Scientist: The target is an HTH tetR-type domain-containing protein from Actinomycetes: MPYHHGNLREALIAAAAELAAEHGPDAVVLREAARRVGVSHNAAYRHFADRDALLRAVSARAMTEFGRLVADRVTEAATGDSMEAAMARLEASGRAYVEFATTRPGLFRMVCIWSLGSITPDDDVRHPYVQLSERLDELVATGAITPARRQNAEIGAWSAVHGFAMLVLDGPLSAASPAEREVGLAEVLRMVREGI

The starting nanobody, numbered sequentially along its chain, is: QVQLQESGGGLVQAGGSLRLSCAASGSFRIILSMGWYRQAPGKQRELVAAINFYGYTEYANSVKGRFTISRDNAANTVYLQMNSLKPEDTAVYYCNVLALLTTPKLEDYWGQGTQVTVSS

Co-folded model of the target and the binder:
């Protein structure tokens, strides 16, 4: 239900994320978000003074939701200090990246597009990029990767999963079956694991 | 741990152009986003333009079509090309970056500011 119990602000953000998913970020306008929620422009205006305020709120919500998903999947994957557990958590974070991009593409695009000035770290949810760095530091602590290999590992791991996500969203993998996508994702994650 | 060096401000006649630059140095893993804010006397600091590490840009409505932001990731430097300057663009311009530090956390860093004055 896009509107619940007077939480109009969140309903407008959800509608705006749908607009971004359907027609791109440029289609995110307050009047159209209000129309989809079923409220007047004046009611929506009380929550968002302009389009930029709406875009910032969508981006901030998207970043929080993204970070929550990553944290949940990492916790589900493994606990403890072994090399195997640290690798499983890294893999889970990469899978969560692609999961967010493919299940919440409107929010994913907002994370990628609108990230300065309105990003305030949520005290309850660590930023996904901080979480990636934490996973890589765990691998150094176990001896799974050397400090020399660690130094640039974020860019490699990040680029690999981001590139795969974009191939699914906007590239030749958009028509691939779930099984074909899983084969590809497993290969990308294998290359990250073996190359760091 | 990040130091910002701003340059390119000054006095220019209305209709003129200036190019601001801001170079980031120090101890960090990635500069995720870079941008420019401005503050005129008696006004609040406002976002002018920003660019993230994917290359996506954001502009204040008052500068769209006149200002262009770009970044050189190899040099960790952001540029603001300001064309068709107006007296109302007069302000101190502050570079701002969001950095992922080696103690893994995100922090904002601000430049000292560079004065832009547009005479009529």
């Amino acid at each position: 239900m896009p509107y619940h119990h007077g939480n109009l602000r969140e309903a407008l953000i959800a509608a705006a994320a749908e607009l971004a998913a359907e027609h791109g970020p440029d289609a995110v306008v307050l009047r159209e978000a209000a129309r989809r929620v079923g409220v007047s422009h004046n009611a929506a205006y009380r929550h968002f003074a302009d389009r930029d305020a709406l875009l910032r709120a969508v981006s901030a919500r998207a970043m929080t939701e993204f970070g929550r998903l990553v944290a949940d999947r990492v916790t589900e994957a493994a606990t403890g200090d072994s090399m195997e557990a640290a690798m499983a958590r890294l893999e889970a974070s990469g899978r969560a990246y692609v999961e967010f991009a493919t299940t919440r593409p409107g929010l994913f695009r907002m994370v990628c597009i609108w990230s300065l000035g309105s990003i305030t770290p949520d005290d309850d949810v660590r930023h996904p990029y901080v979480q990636l760095s934490e996973r890589l530091d765990e691998l150094v602590a176990t001896g799974a990767i050397t400090p020399a290999r660690r130094q640039n590992a974020e860019i490699g791991a990040w680029s690999a999963v981001h590139g795969f996500a974009m191939l699914v969203l906007d590239g030749p993998l958009s028509a691939a079956s779930p099984a074909e996508r899983e084969v590809g994702l497993a290969e990308v994650l294998r290359m990250v694991r073996e190359g760091i | 741990q990040v130091q910002l060096q701003e340059s390119g401000g000054g006095l220019v006649q209305a209709g003129g152009s200036l190019r601001l630059s801001c170079a980031a140095s120090g101890s960090f893993r990635i500069i995720l986003s870079m941008g420019w804010y401005r503050q005129a006397p008696g006004k609040q600091r406002e976002l002018v333009a920003a660019i993230n590490f994917y290359g996506y840009t954001e502009y204040a409505n008052s500068v769209k079509g006149r200002f262009t932001i770009s970044r050189d990731n190899a040099a960790n430097t952001v540029y603001l090309q300001m064309n068709s300057l107006k007296p109302e663009d007069t302000a101190v311009y502050y570079c701002n970056v969001l950095a992922l530090l080696t103690t893994p956390k995100l922090e904002d860093y601000w430049g000292q500011g560079t004065q832009v004055t547009v005479s009529s």

Colleague: All structures and binding effects here are predicted, not measured.

Scientist: Is binding diminished in the p.Met34Tyr/p.Asn52Tyr/p.Phe53Tyr design?

Colleague: Yes, predicted binding is diminished, and no reliable pose emerges. Originally, Met34 in CDR1 grazes target Leu116, while in CDR2, Asn52 hydrogen-bonds to the target's Cys112 backbone and Phe53 rests on target Trp158. The tyrosines may crowd these sites, but their effects are inseparable.

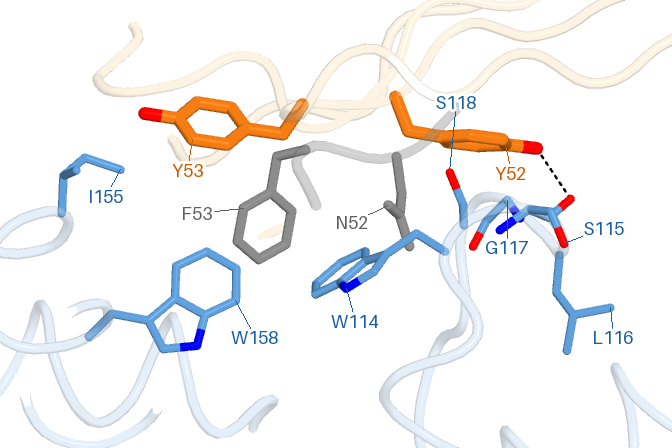
Binder mutations p.Asn52Tyr/p.Phe53Tyr near target Leu116 and Trp158, with old side chains gray, new ones orange and target residues blue. Only one of the repeated predictions is pictured each time, with dashes for its possible hydrogen bonds; some don't hold up in repeat predictions, and the text doesn't count them.

Scientist: Tighter or looser binding after p.Ser33His/p.Leu106Asp?

Colleague: Looser, by prediction, with no dependable pose. Ser33 normally meets target Leu116, and Leu106 in CDR3 lies against target His127 and Val130. Aspartate may suit that partly greasy patch poorly, though histidine's bulk could also matter.

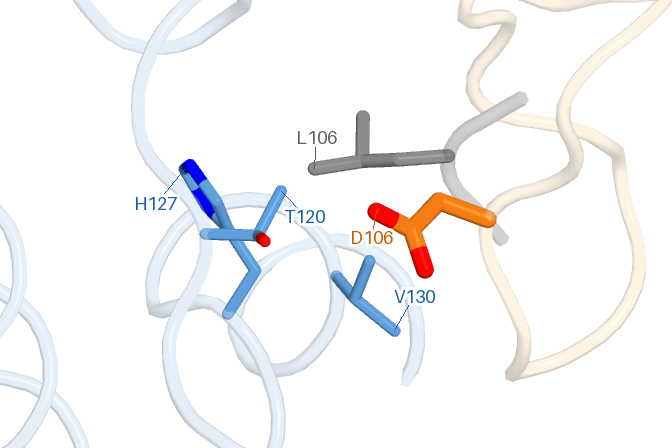
Binder p.Leu106Asp beside target His127 and Val130.

Scientist: If p.Tyr56Phe/p.Tyr59Glu/p.Pro104Glu were made, would binding suffer?

Colleague: Yes, it is expected to suffer, and the pose becomes uncertain. Beforehand, Tyr56 contacts target Ile113, Tyr59 skims target Asp52, and Pro104 meets target Ser133. Either new glutamate could be repelled by nearby target acids.

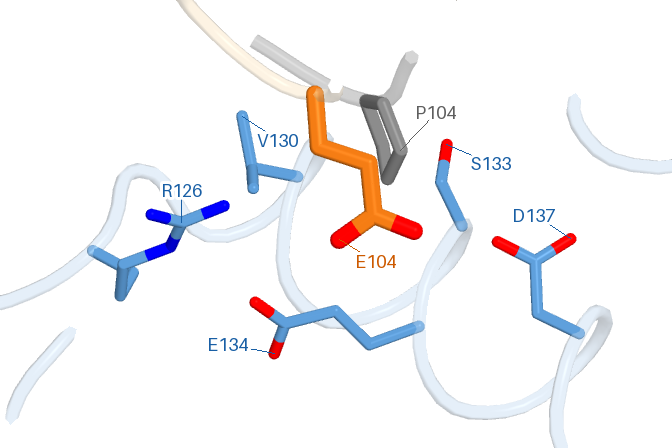
Binder p.Pro104Glu near target Ser133, Glu134 and Asp137.

Scientist: Does p.Tyr54Val represent an improvement?

Colleague: No, a predicted regression, without a trustworthy pose. Tyr54 in CDR2 hydrogen-bonds to target Tyr97, Tyr129 and Trp158 and nestles against Cys112, Trp158 and His162. Valine probably cannot fill this aromatic pocket.

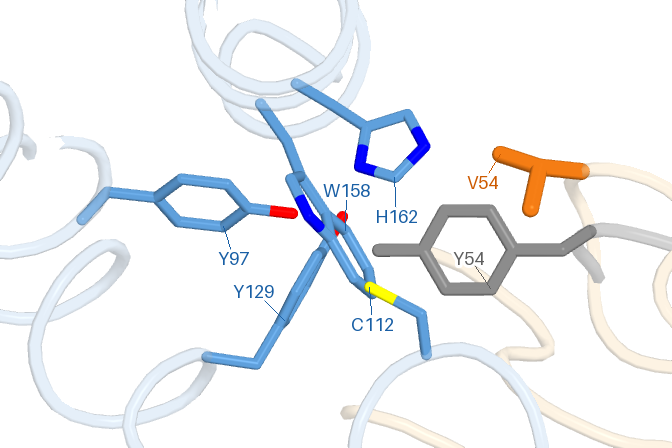
Binder p.Tyr54Val among target Tyr97, Trp158 and His162.

Scientist: Could you say whether p.Ile30Leu/p.Gly35Val/p.Asp108Glu is favourable?

Colleague: Yes, it is predicted to be favourable and becomes the current lead. Residue 30 keeps target Ile155 and trades Trp158 for Tyr129. Val35 reaches target Gly117, and the longer Glu108 hydrogen-bonds to target Ser118, as does binder Asn96. Binder Asn52 now bonds to the target's Ile113 backbone. A better grip on the target's loop may offset lost contacts with its Leu116 and Arg56, but no mutation earns individual credit.

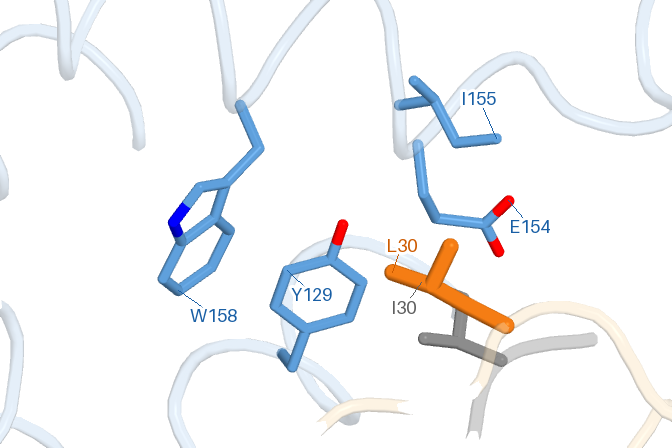
Binder p.Ile30Leu beside target Tyr129, Ile155 and Trp158.

Scientist: Suppose p.Arg29Pro/p.Tyr56Ala were introduced. What would happen?

Colleague: Predicted binding weakens greatly, leaving no reliable pose. Arg29 in CDR1 forms salt bridges with target Asp137 and Glu154 and a hydrogen bond with Ser133, despite the target's positive Arg150 nearby. Proline can do neither, and alanine removes the ring covering target Ile113.

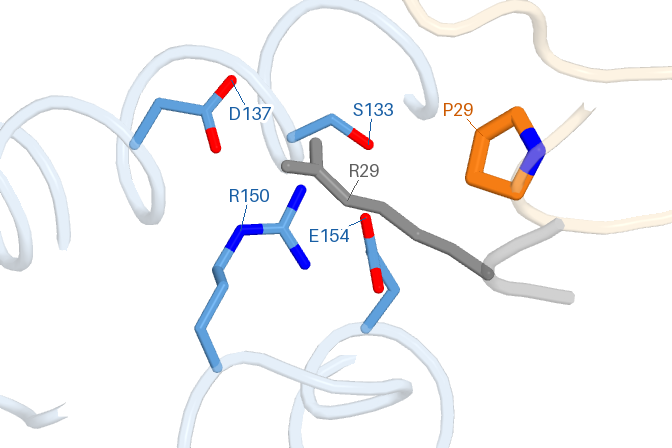
Binder p.Arg29Pro near target Asp137, Arg150 and Glu154.

Scientist: Is binding diminished by p.Leu100Lys/p.Glu108Lys?

Colleague: Yes, sharply in the prediction, and the pose is unresolved. In the current lead, Leu100 sits against target Tyr129, Val130 and Glu154, while Glu108 bonds to target Ser118. Lysine might bury a charge at the first site or forfeit the bond at the second.

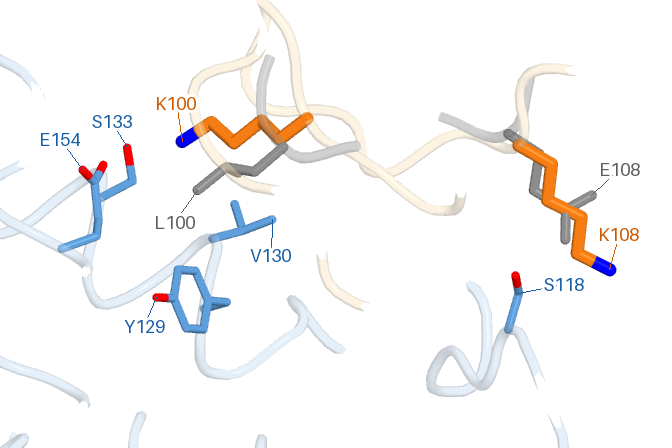
Binder p.Leu100Lys/p.Glu108Lys, overlaid on the earlier pose, near target Ser118 and Val130.

Scientist: Tighter or looser with p.Arg29Glu/p.Ser33Thr?

Colleague: Much looser, as modelled, with no convincing pose. Ser33 only brushes target Gly117 and Ser118. The likelier cause is replacing Arg29 with a negative charge facing target Asp137 and Glu154.

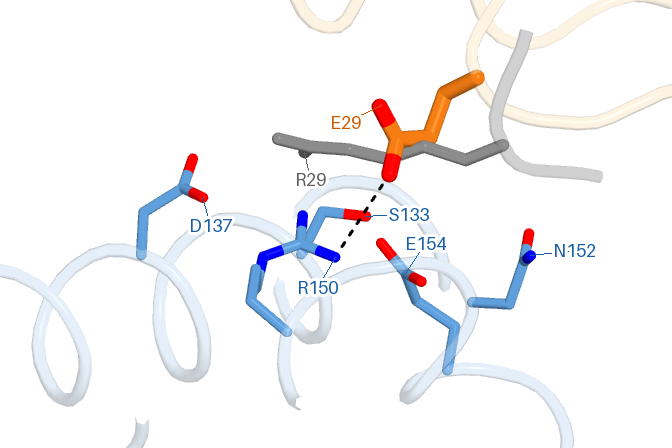
Binder p.Arg29Glu near target Asp137 and Glu154.

Scientist: Would binding suffer with p.Tyr56Phe/p.Glu58Val?

Colleague: Yes, predicted binding suffers. Phe56 keeps target Ile113 and adds Cys112, but Val58 exchanges glutamate's hydrogen bond to target Trp114 for contact with Leu116. Binder Val35, Asn52 and Asn96 also lose contacts with that target loop, which may explain the decline.

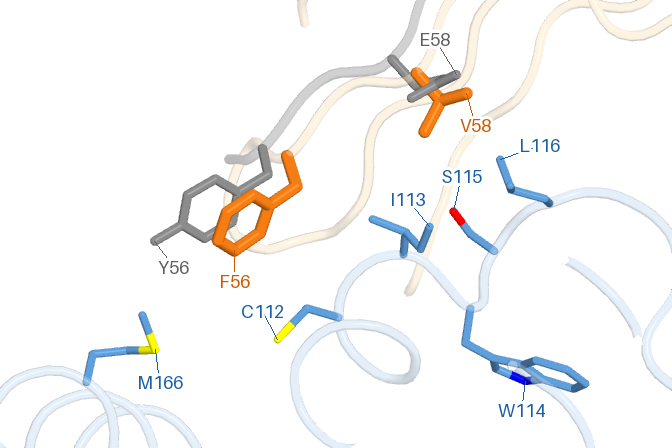
Binder p.Tyr56Phe/p.Glu58Val beside target Ile113, Trp114 and Leu116.

Scientist: Is p.Leu98Glu an improvement?

Colleague: No, a computed regression. Leu98 in CDR3 presses against target Ser118 and Thr120, whereas glutamate merely grazes Ser118 and Ile119. Binder Val35, Asn96 and Glu108 lose loop contacts too, suggesting that a charge here unsettles the neighbouring packing.

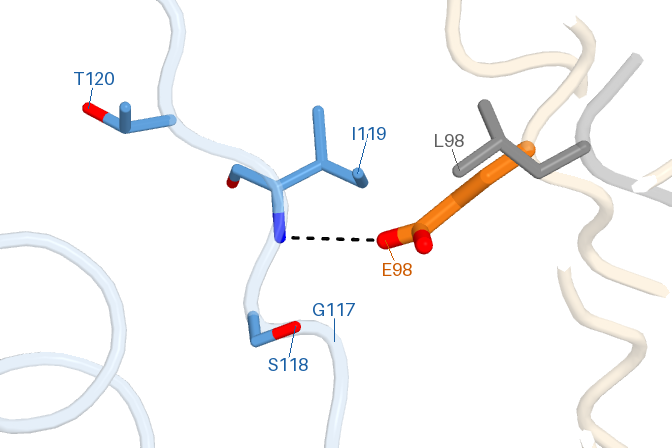
Binder p.Leu98Glu beside target Ser118, Ile119 and Thr120.

Scientist: Is p.Arg29Asp/p.Ala50Thr a favourable change?

Colleague: No, it is predicted to be highly unfavourable and lacks a credible pose. Ala50 hardly reaches target Gly117, while aspartate replaces the arginine that pairs with the target's acids. Every Arg29 replacement fares badly, suggesting its positive charge matters, though each comes with another mutation.

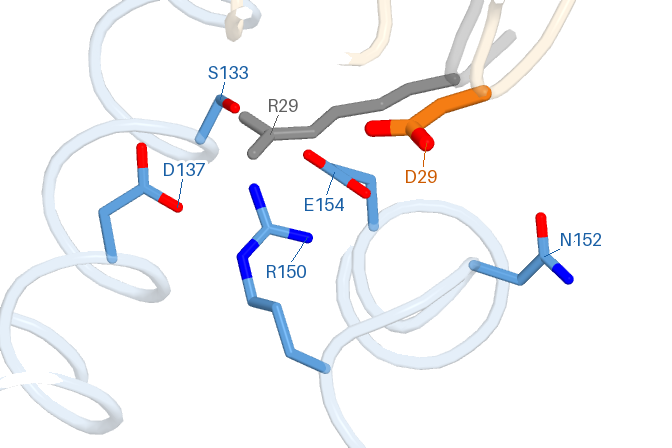
Binder p.Arg29Asp, overlaid on the earlier pose, near target Asp137 and Glu154.

Scientist: Suppose we introduce p.Asn52Leu/p.Tyr54Ile/p.Pro104His. What follows?

Colleague: Binding is expected to weaken severely, and the pose is uncertain. Leucine cannot reproduce Asn52's hydrogen bond to the target's Ile113 backbone, and isoleucine removes the ring beside target Trp158 and His162. Histidine might also disturb Pro104's backbone bond to target Arg126.

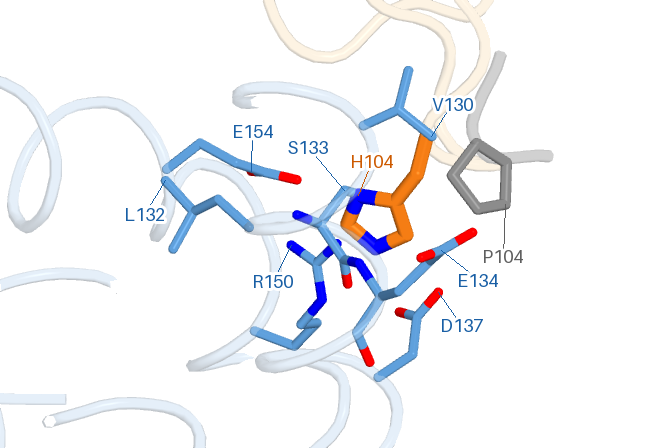
Binder p.Pro104His, overlaid on the earlier pose, near target Val130, Ser133 and Glu134.

Scientist: Does p.Tyr54Ser diminish binding?

Colleague: Yes, according to the prediction, which finds no dependable pose. Serine keeps a hydroxyl but probably cannot reach tyrosine's partners, target Tyr97 and Trp158, or fill the space beside His162.

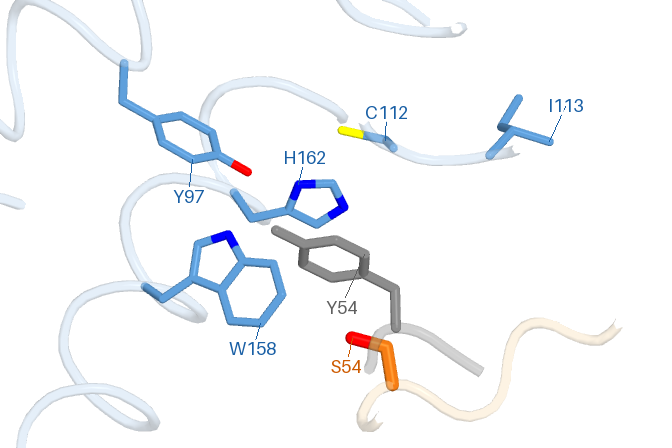
Binder p.Tyr54Ser among target Tyr97, Trp158 and His162.

Scientist: Tighter or looser after p.Ser33Val/p.Tyr54Phe?

Colleague: Tighter, by prediction, making this the current lead. Val33 settles onto target Gly117, which serine only brushed. Phe54 gives up tyrosine's hydrogen bonds but stays against target Trp158 and His162. Some contacts elsewhere lapse, including binder Arg29's bond to target Ser133. The ring seems to matter more than the hydroxyl, although either mutation could supply the gain.

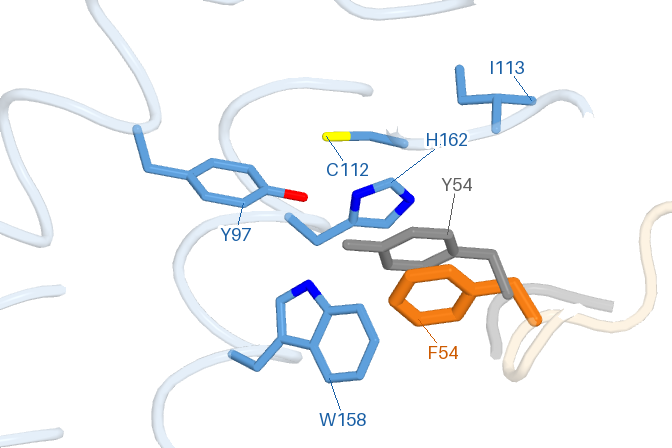
Binder p.Tyr54Phe among target Tyr97, Trp158 and His162.

Scientist: If p.Ile51Tyr/p.Leu98Ile/p.Lys105Tyr were made, would binding suffer?

Colleague: Yes, heavily in the model, with no reliable pose. Ile51 and Lys105 only skim target Ser115 and Val130 respectively, while Leu98 rests on target Ser118. Added bulk or altered branching might interfere, but the contacts identify no clear cause.

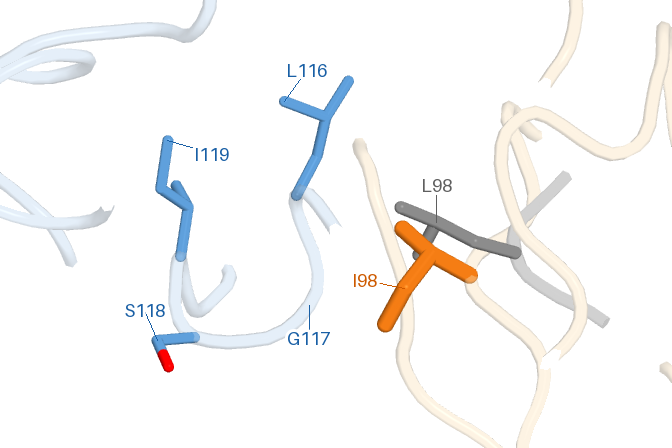
Binder p.Leu98Ile beside target Gly117 and Ser118.

Scientist: Does p.Thr103Gly represent an improvement?

Colleague: Yes, a predicted improvement, and it becomes the current lead. Neither residue makes lasting target contact. However, neighbouring Pro104 gains target Val130 and Ser133, and binder Arg29 recovers its bond to Ser133. Glycine's flexibility may let CDR3 settle against that helix.

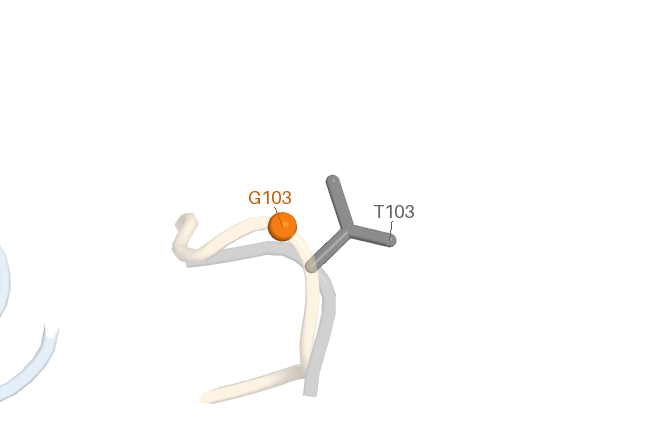
Binder p.Thr103Gly, with no target residue close enough to draw.

Scientist: Could you say whether p.Phe53Met/p.Pro104Gly is favourable?

Colleague: No, it is computed to be strongly unfavourable. Met53 retains phenylalanine's partners, target Ile155 and Trp158, but Gly104 only grazes the helix where proline covered target Val130, Ser133 and Glu134. Binder Leu98 also loses target Ser118. Losing proline's packing and rigidity is a plausible cause, though methionine may contribute.

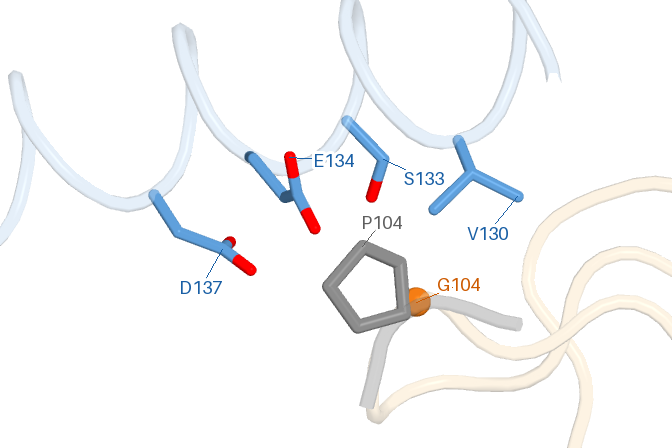
Binder p.Pro104Gly beside target Val130, Ser133 and Glu134.

Scientist: Which design is best overall?

Colleague: The one carrying p.Ile30Leu/p.Ser33Val/p.Gly35Val/p.Tyr54Phe/p.Thr103Gly/p.Asp108Glu. Its predicted binding is far better than the starting design's, with moderate confidence in the interface. Its sequence is: QVQLQESGGGLVQAGGSLRLSCAASGSFRLILVMVWYRQAPGKQRELVAAINFFGYTEYANSVKGRFTISRDNAANTVYLQMNSLKPEDTAVYYCNVLALLTGPKLEEYWGQGTQVTVSS

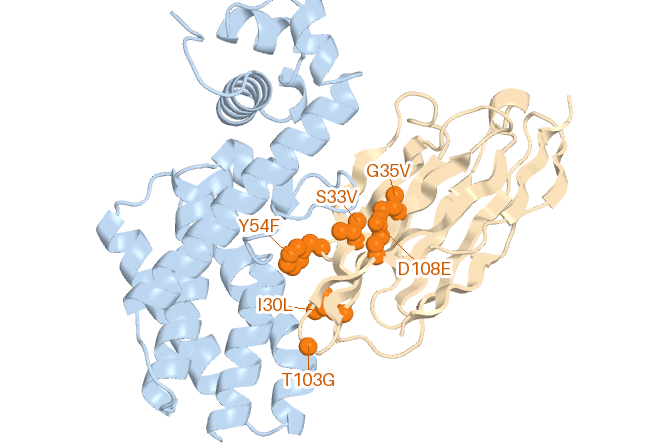
The final complex, with the target pale blue, the binder pale orange and mutated side chains as orange spheres.

Scientist: What does this target want from a binder?

Colleague: The predictions favour an aromatic ring at binder position 54 against target Trp158 and His162, with Leu32 and Phe53 also covering Trp158. They favour positive Arg29 facing target Asp137, Asn52 bonding to the target's backbone, and Tyr56 against target Ile113. Along the target's Gly117 and Ser118, nonpolar binder residues such as Val33 and Leu98 fit well. Binder Leu100, Pro104 and Leu106 cover target Val130, apparently helped by flexible Gly103.

They argue most directly against small side chains at binder position 54 and glutamate at 98. Less certainly, because other mutations accompany them, they discourage replacing Arg29, Asn52 or Pro104 and putting charges at 100 or 106.